Student: The binder covers a largely hydrophobic patch of helix and loop, edged with acidic side chains, on the phosphate regulon response regulator PhoB from Sphingobacteriaceae.

The target is: MKRTNILVIEDDHAIRDIVSYVLWSEGYDVLTCDTLEPLEQIAACRPELIVLDEWINAREGTMLCKEIKKIHQLARVPVIILSTASDIEQIALSCKADGFVHKPFDVDVLLAEIKKCLTKNADAISHQ

The starting 64-residue minibinder is: QFIKFMKEMQSGEGPAELVRIAQAILSNFRGLLAEVEQDPQEYGRLIRLLREAIAELEEYIAAN

Folding the sequences together gives this model.
């Protein structure tokens, strides 16, 4: 059975590592990076979901989310924003992210958001 | 990288560099655990997972 490939983009060492551990323990294949990569490199990973921190090395990850949604190869890939911001829902809406999770996170909330986004995407593909 | 490192660590074989990487991860996890332990009702599962990972890292470091 093929494992779902999740890309985690987060520069905080502890958060990146623990998110990776949680997802790996749930049976996902996990790739990580700590920088805002060019879209070509992200597309080459063939991610089925992206967990993206709002801020990467003092740069806005929300700009990357907007660009991901514009690229044919990535536009259907769900993006979940991680943030400490009290207005995280507004931030996620502004960049057209598919979900959001507050940091520090409740593991069950993180996993439920991921499953929701993956289930919604699979239903959309199969709706023919 | 982290998942590949964890797999190599769990095999029980590794160079001295893996021990140093494990020590750095352990330090970061202990810091996060100290933060989230203050609210165990909110972060109970995260706390449990951090403690499990810390125990594995400690065991690896002690064995190598």
């Amino acid at each position: 059975m093929k494992r779902t490939n999740i890309l985690v983009i987060e520069d905080d060492h502890a958060i990146r590592d623990i998110v990776s551990y949680v997802l790996w323990s749930e049976g996902y294949d996990v790739l990580t990076c700590d920088t805002l990569e060019p879209l070509e490199q992200i597309a080459a990973c063939r991610p089925e979901l992206i967990v993206l921190d709002e801020w990467i090395n003092a740069r806005e990850g929300t700009m990357l989310c907007k660009e991901i949604k514009k690229i044919h190869q990535l536009a259907r890939v769900p993006v979940i924003i991680l943030s400490t911001a009290s207005d995280i829902e507004q931030i996620a809406l502004s960049c057209k992210a598919d979900g959001f999770v507050h940091k520090p996170f409740d593991v069950d909330v993180l996993l439920a958001e991921i499953k929701k986004c993956l289930t919604k995407n699979a239903d959309a593909i199969s709706h023919q | 990288q982290f998942i590949k490192f964890m797999k190599e660590m769990q095999s029980g074989e590794g160079p001295a560099e893996l021990v140093r990487i494990a020590q750095a991860i352990l330090s970061n996890f202990r810091g996060l655990l100290a933060e989230v332990e203050q609210d165990p009702q909110e972060y109970g599962r995260l706390i449990r997972l951090l403690r499990e990972a810390i125990a594995e890292l400690e065991e690896y470091i002690a064995a190598n």

How do they meet?

Tutor: The binder's first helix lies against target Tyr21 and Trp24, its second crosses target Ala14 and Ile18, and its third runs from target Pro104 and Val107 to Tyr21. All structures and binding outcomes here are computer predictions, not measurements.

Student: The first trial changes binder Ala53, which touches target Tyr21. Does Ala53→Leu tend to improve or spoil binding?

Tutor: It is predicted to improve it greatly, and becomes the running best. Leu53 still meets target Tyr21, while binder Leu49 gains target Ile18. The larger side chain may fill space beside the ring.

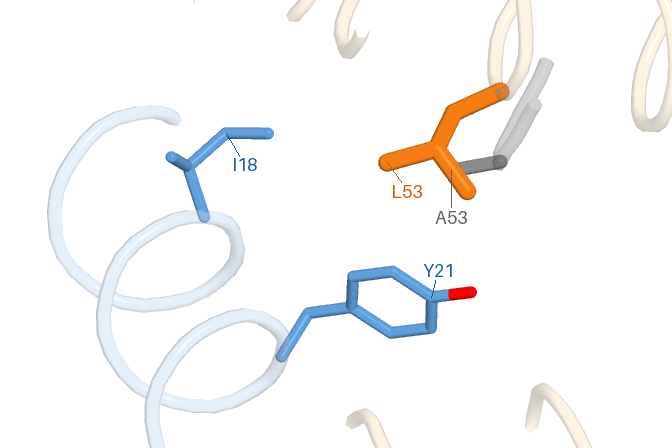
Ala53→Leu beside target Ile18 and Tyr21, with the old side chain gray, the new one orange and target residues blue. In every panel, a dashed line is a polar contact in that particular model; a bond that most other predictions lack is treated as absent in the text.

Student: Binder Leu49 now touches target Ile18 and Tyr21. How would Leu49→Ile change the interaction?

Tutor: It would strengthen it, the model suggests, so the change is kept. Ile49 retains only target Tyr21, and binder Lys7 leaves target Trp24. These contacts don't explain the gain.

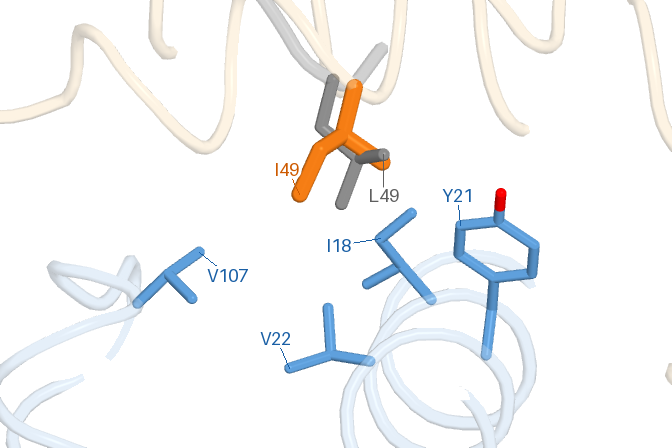
Leu49→Ile with target Ile18, Tyr21, Val22 and Val107.

Student: Binder Glu35 rests against target Pro104, and binder Leu46 against target Phe105 and Val107. Judge Glu35→Ile/Leu46→Met: does binding drop?

Tutor: Yes, predicted binding drops, and neither change stays. Ile35 only grazes the proline, while Met46 keeps leucine's partners. Either change could be responsible.

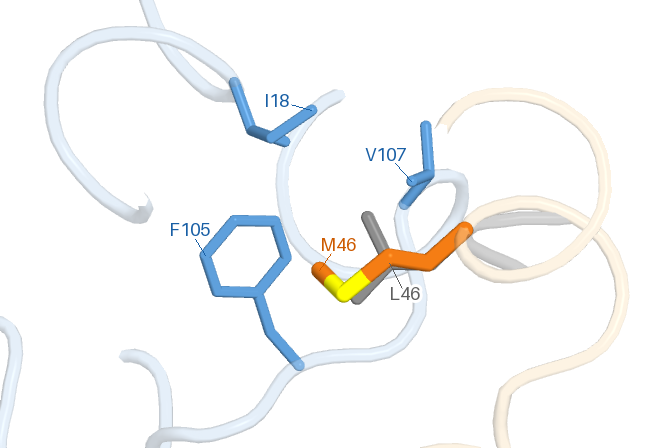
Leu46→Met with target Ile18, Phe105 and Val107.

Student: In the binder's second helix, Phe29 lies against target Ala14 and Asp17. Does Phe29→Met/Glu35→Phe improve or spoil binding?

Tutor: It spoils predicted binding badly. Met29 touches target Ala14 and Ile18, Phe35 stays on target Pro104, and the binder's first helix shifts its contacts. This trial cannot divide the blame.

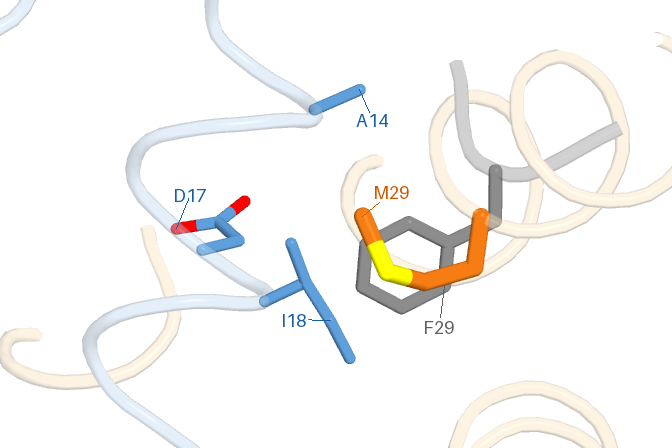
Phe29→Met with target Ala14, Asp17 and Ile18.

Student: How would replacing that same ring alone, with Phe29→Leu, affect the interaction?

Tutor: It would weaken it sharply in the model. Leu29 only brushes target Ala14, Asp17 and Ile18, and binder Ile3 loses target Tyr21 and Trp24. The broad, flat ring probably covers this stretch of helix in a way leucine cannot.

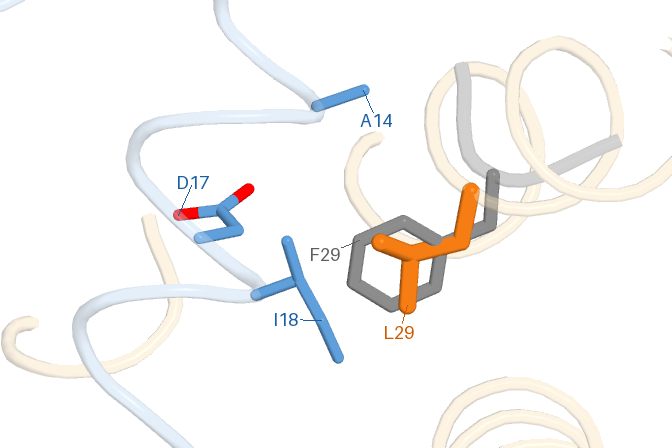
Phe29→Leu with target Ala14, Asp17 and Ile18.

Student: Binder Gln10, in the first helix, has no lasting contact with the target. Does binding drop with Gln10→Asn?

Tutor: No, it is predicted to hold steady, and the running best stands. Asn10 finds no partner either, which may be why shortening the side chain matters little, although contacts shift elsewhere along that helix.

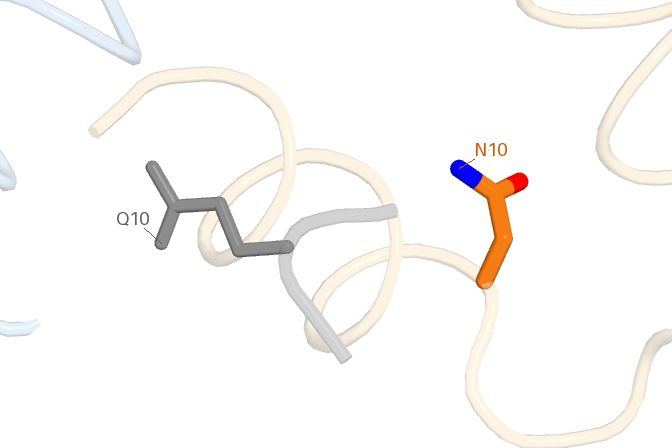
Gln10→Asn, with the old binder laid onto the new pose and no target residue close enough to draw.

Student: Binder Ile49 leans on target Tyr21. Does Ile49→Phe tend to help or harm binding?

Tutor: It is expected to harm it greatly. Phe49 reaches target Ile18, Tyr21, Val22 and Val107, and the first helix's contacts rearrange. The ring may be too bulky for the helices to settle well: touching more residues need not mean fitting better.

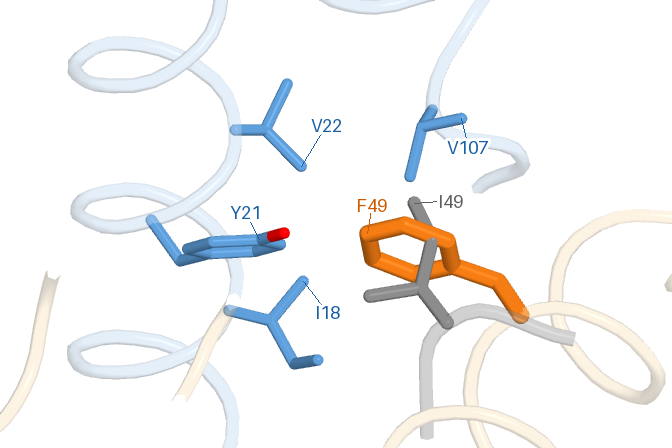
Ile49→Phe with target Ile18, Tyr21, Val22 and Val107.

Student: Binder Ile49 and Leu53 both meet target Tyr21. What would Ile49→Leu/Leu53→Phe do to the interaction?

Tutor: It would weaken it severely, by prediction, and the binder cannot be placed reliably enough to read contacts. Since Leu49 is tolerated alongside Leu53, crowding by Phe53 is a plausible cause.

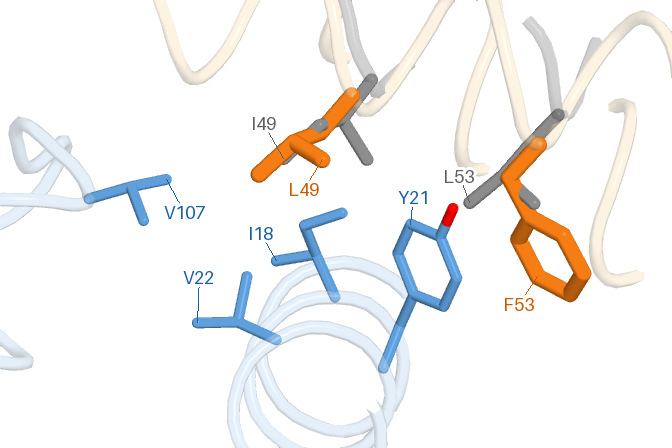
Ile49→Leu/Leu53→Phe with target Ile18, Tyr21, Val22 and Val107.

Student: Binder Gln1 hydrogen-bonds to target Thr32, and binder Leu53 still touches target Tyr21. Judge Gln1→Met/Leu53→Ala: does binding drop?

Tutor: No, predicted binding climbs, and both changes enter the running best. Met1 lies against target Tyr21 and Trp24, while Ala53 has no stable contact. The first helix resettles: binder Phe2 gains a backbone hydrogen bond to target Tyr21, and binder Phe5 meets target Ser20. Flexible, nonpolar methionine may suit the aromatic patch and make Leu53 dispensable, but neither change is tested alone here.

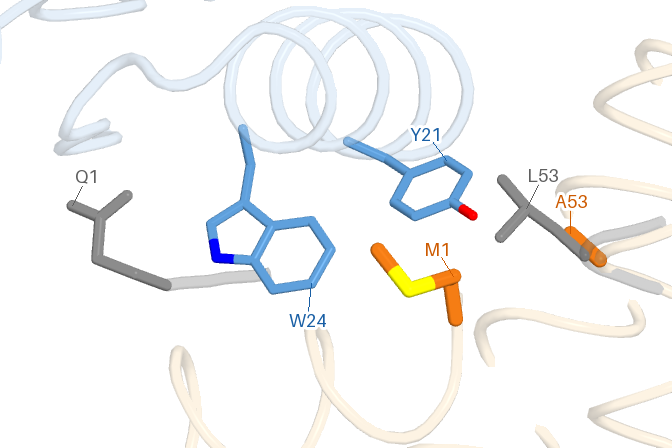
Gln1→Met/Leu53→Ala with target Tyr21 and Trp24, the old binder laid onto the new pose.

Student: In the third helix, binder Leu46 nestles among target Ile18, Phe105 and Val107. Does Leu46→Lys improve or spoil binding?

Tutor: It spoils modelled binding badly. Lys46 forms hydrogen bonds with target Phe105 and Asp106 but leaves Ile18, and the binder's second helix loses target Ile15 and Pro104. The new bonds probably cannot repay the cost of putting a charge in a greasy site.

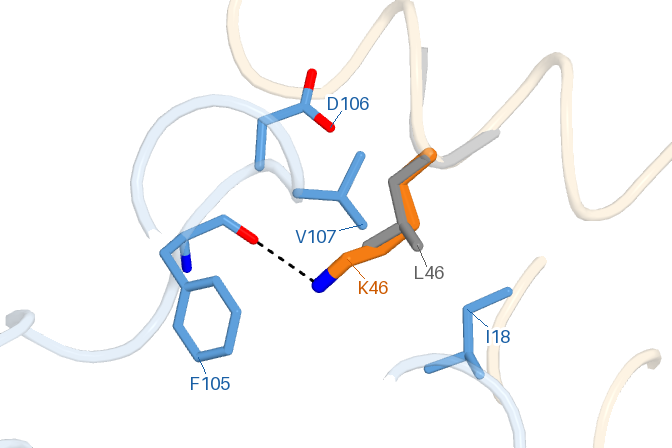
Leu46→Lys with target Ile18, Phe105, Asp106 and Val107.

Student: Binder Glu35 now only skims target Pro104. How would Glu35→Leu change the interaction?

Tutor: It likely wouldn't, the model says, so Glu35 stays. Leucine skims the proline just as lightly, suggesting the position is too peripheral to reward a hydrophobic side chain.

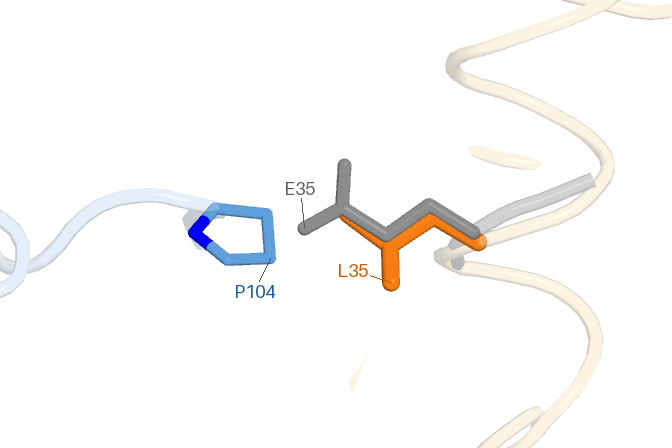
Glu35→Leu with target Pro104.

Student: Binder Glu42, in a loop, sits near target Asp106, another negative charge. Does binding fall with Glu42→Thr?

Tutor: No, computed binding holds steady, and the change is not kept. Thr42 removes the like charge and makes glancing contact with the aspartate. Perhaps water already screens the repulsion.

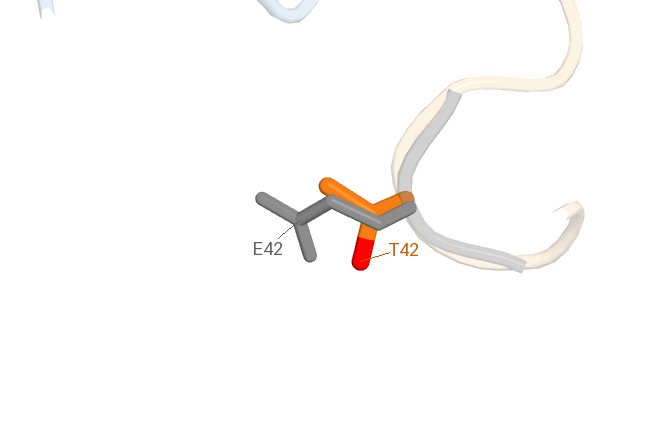
Glu42→Thr, with no target residue close enough to draw.

Student: Binder Phe2 rests on target Tyr21 and makes that backbone hydrogen bond. Does Phe2→Trp tend to improve or spoil binding?

Tutor: The prediction is that it spoils it greatly. Trp2 still touches the tyrosine, but its backbone bond moves to target Asp17, and binder Phe5 loses target Ser20 and Tyr21. The larger ring seems to push the first helix out of position.

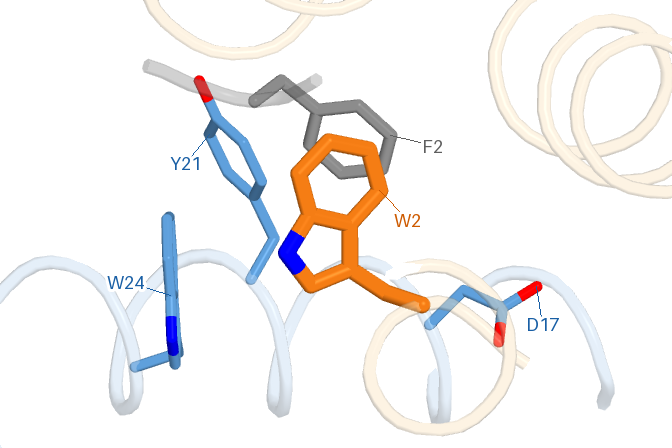
Phe2→Trp with target Asp17, Tyr21 and Trp24, the old binder laid onto the new pose.

Student: Binder Phe5 covers target Ser20, Tyr21 and Trp24, while binder Phe29 covers target Ala14, Asp17 and Ile18. How would Phe5→Glu/Phe29→Glu alter the interaction?

Tutor: It would be expected to weaken it drastically. Glu5 has no lasting partner, and Glu29 keeps target Ala14 but brings its charge near target Asp17. Lost packing and repulsion may both contribute, in unknown shares.

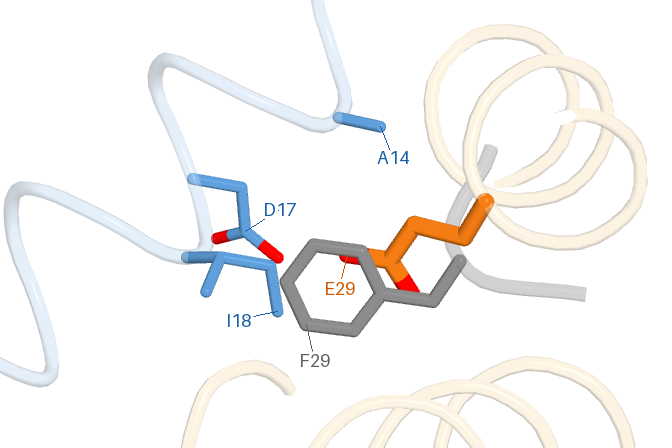
Phe29→Glu with target Ala14, Asp17 and Ile18.

Student: Judge Phe5→Ser, which removes only the ring over target Ser20, Tyr21 and Trp24: does binding drop?

Tutor: Yes, it drops in the model. Ser5 keeps both aromatic neighbours but loses target Ser20, while binder Met9 picks up target Ser20 and Trp24. A small polar side chain probably buries too little of this surface.

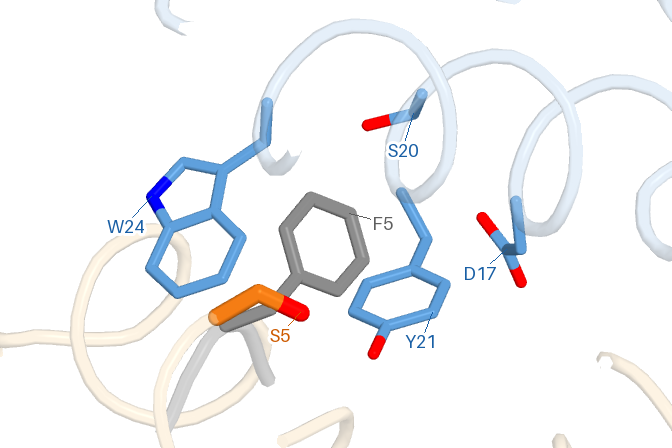
Phe5→Ser with target Asp17, Ser20, Tyr21 and Trp24.

Student: Binder Ser11, in a loop, has no regular target partner, and binder Glu42 remains near target Asp106. Does Ser11→Pro/Glu42→Gln improve or spoil binding?

Tutor: It seems to do neither in the prediction, so the running best stands. Pro11 stays clear of the target, and Gln42 just brushes the aspartate. Again, removing that charge brings no evident benefit.

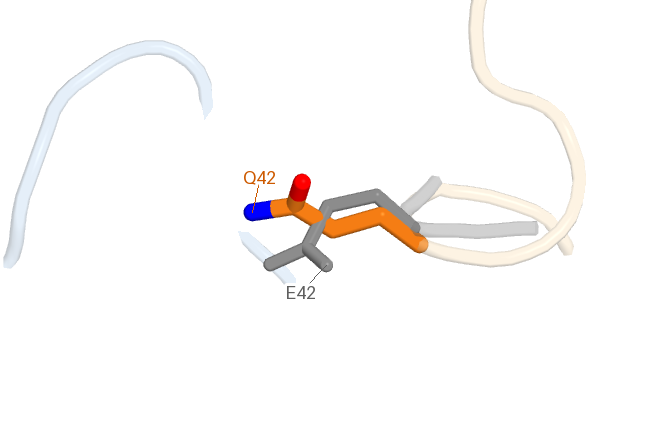
Glu42→Gln, with no target residue near enough to show.

Student: Binder Leu50, in the third helix, touches target Ile18. How would Leu50→Val change the interaction?

Tutor: It likely wouldn't change predicted binding, and Leu50 stays. Val50 still reaches target Ile18, which may be enough, although binder Leu32 loses target Ile15.

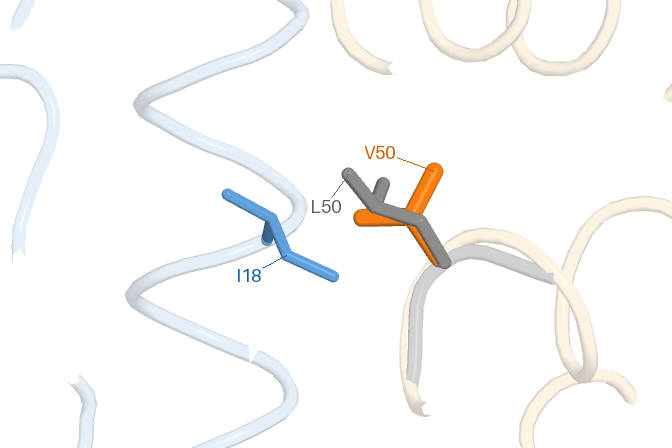
Leu50→Val with target Ile18.

Student: Which design comes out best overall?

Tutor: The one carrying Gln1→Met/Leu49→Ile, with position 53 back at alanine. Its predicted binding is far better than the starting design's, and its interface is modelled with confidence.

Its sequence is: MFIKFMKEMQSGEGPAELVRIAQAILSNFRGLLAEVEQDPQEYGRLIRILREAIAELEEYIAAN

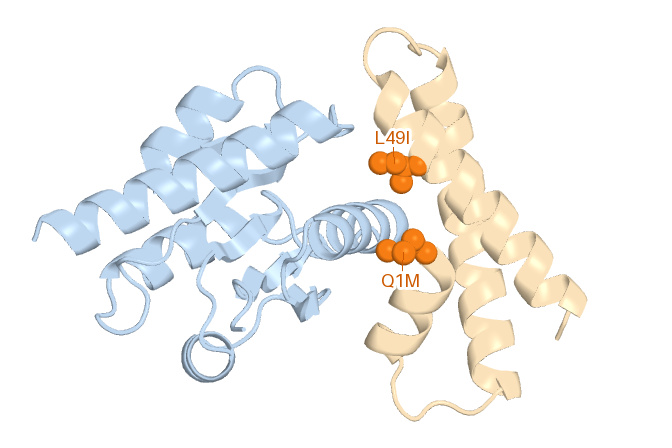
The whole final complex, with the target pale blue, the binder pale orange and side chains that differ from the start as orange spheres.

Student: What does this target want from a binder?

Tutor: The predictions favor nonpolar side chains of well-matched size. Around target Tyr21 and Trp24, that means binder Phe2 and Phe5, along with Met1, whose benefit is seen only together with Ala53. Over target Ala14, Asp17 and Ile18, they favor the ring of binder Phe29. The third helix does best with Leu46 against target Ile18, Phe105 and Val107, and Ile49 against target Tyr21, while binder position 50 accepts leucine or valine.

Binder Leu32 and Tyr43 add packing, and binder Arg45 forms salt bridges with target Glu26 and Asp108, though no trial tests them. The changes tried at binder positions 10, 11 and 42, and leucine at 35, make little difference.

The predictions argue against oversized rings, such as tryptophan at binder position 2 or phenylalanine at 49 and probably 53, against giving up the rings at 5 and 29, and against placing charge in the hydrophobic patch, even when it brings new hydrogen bonds.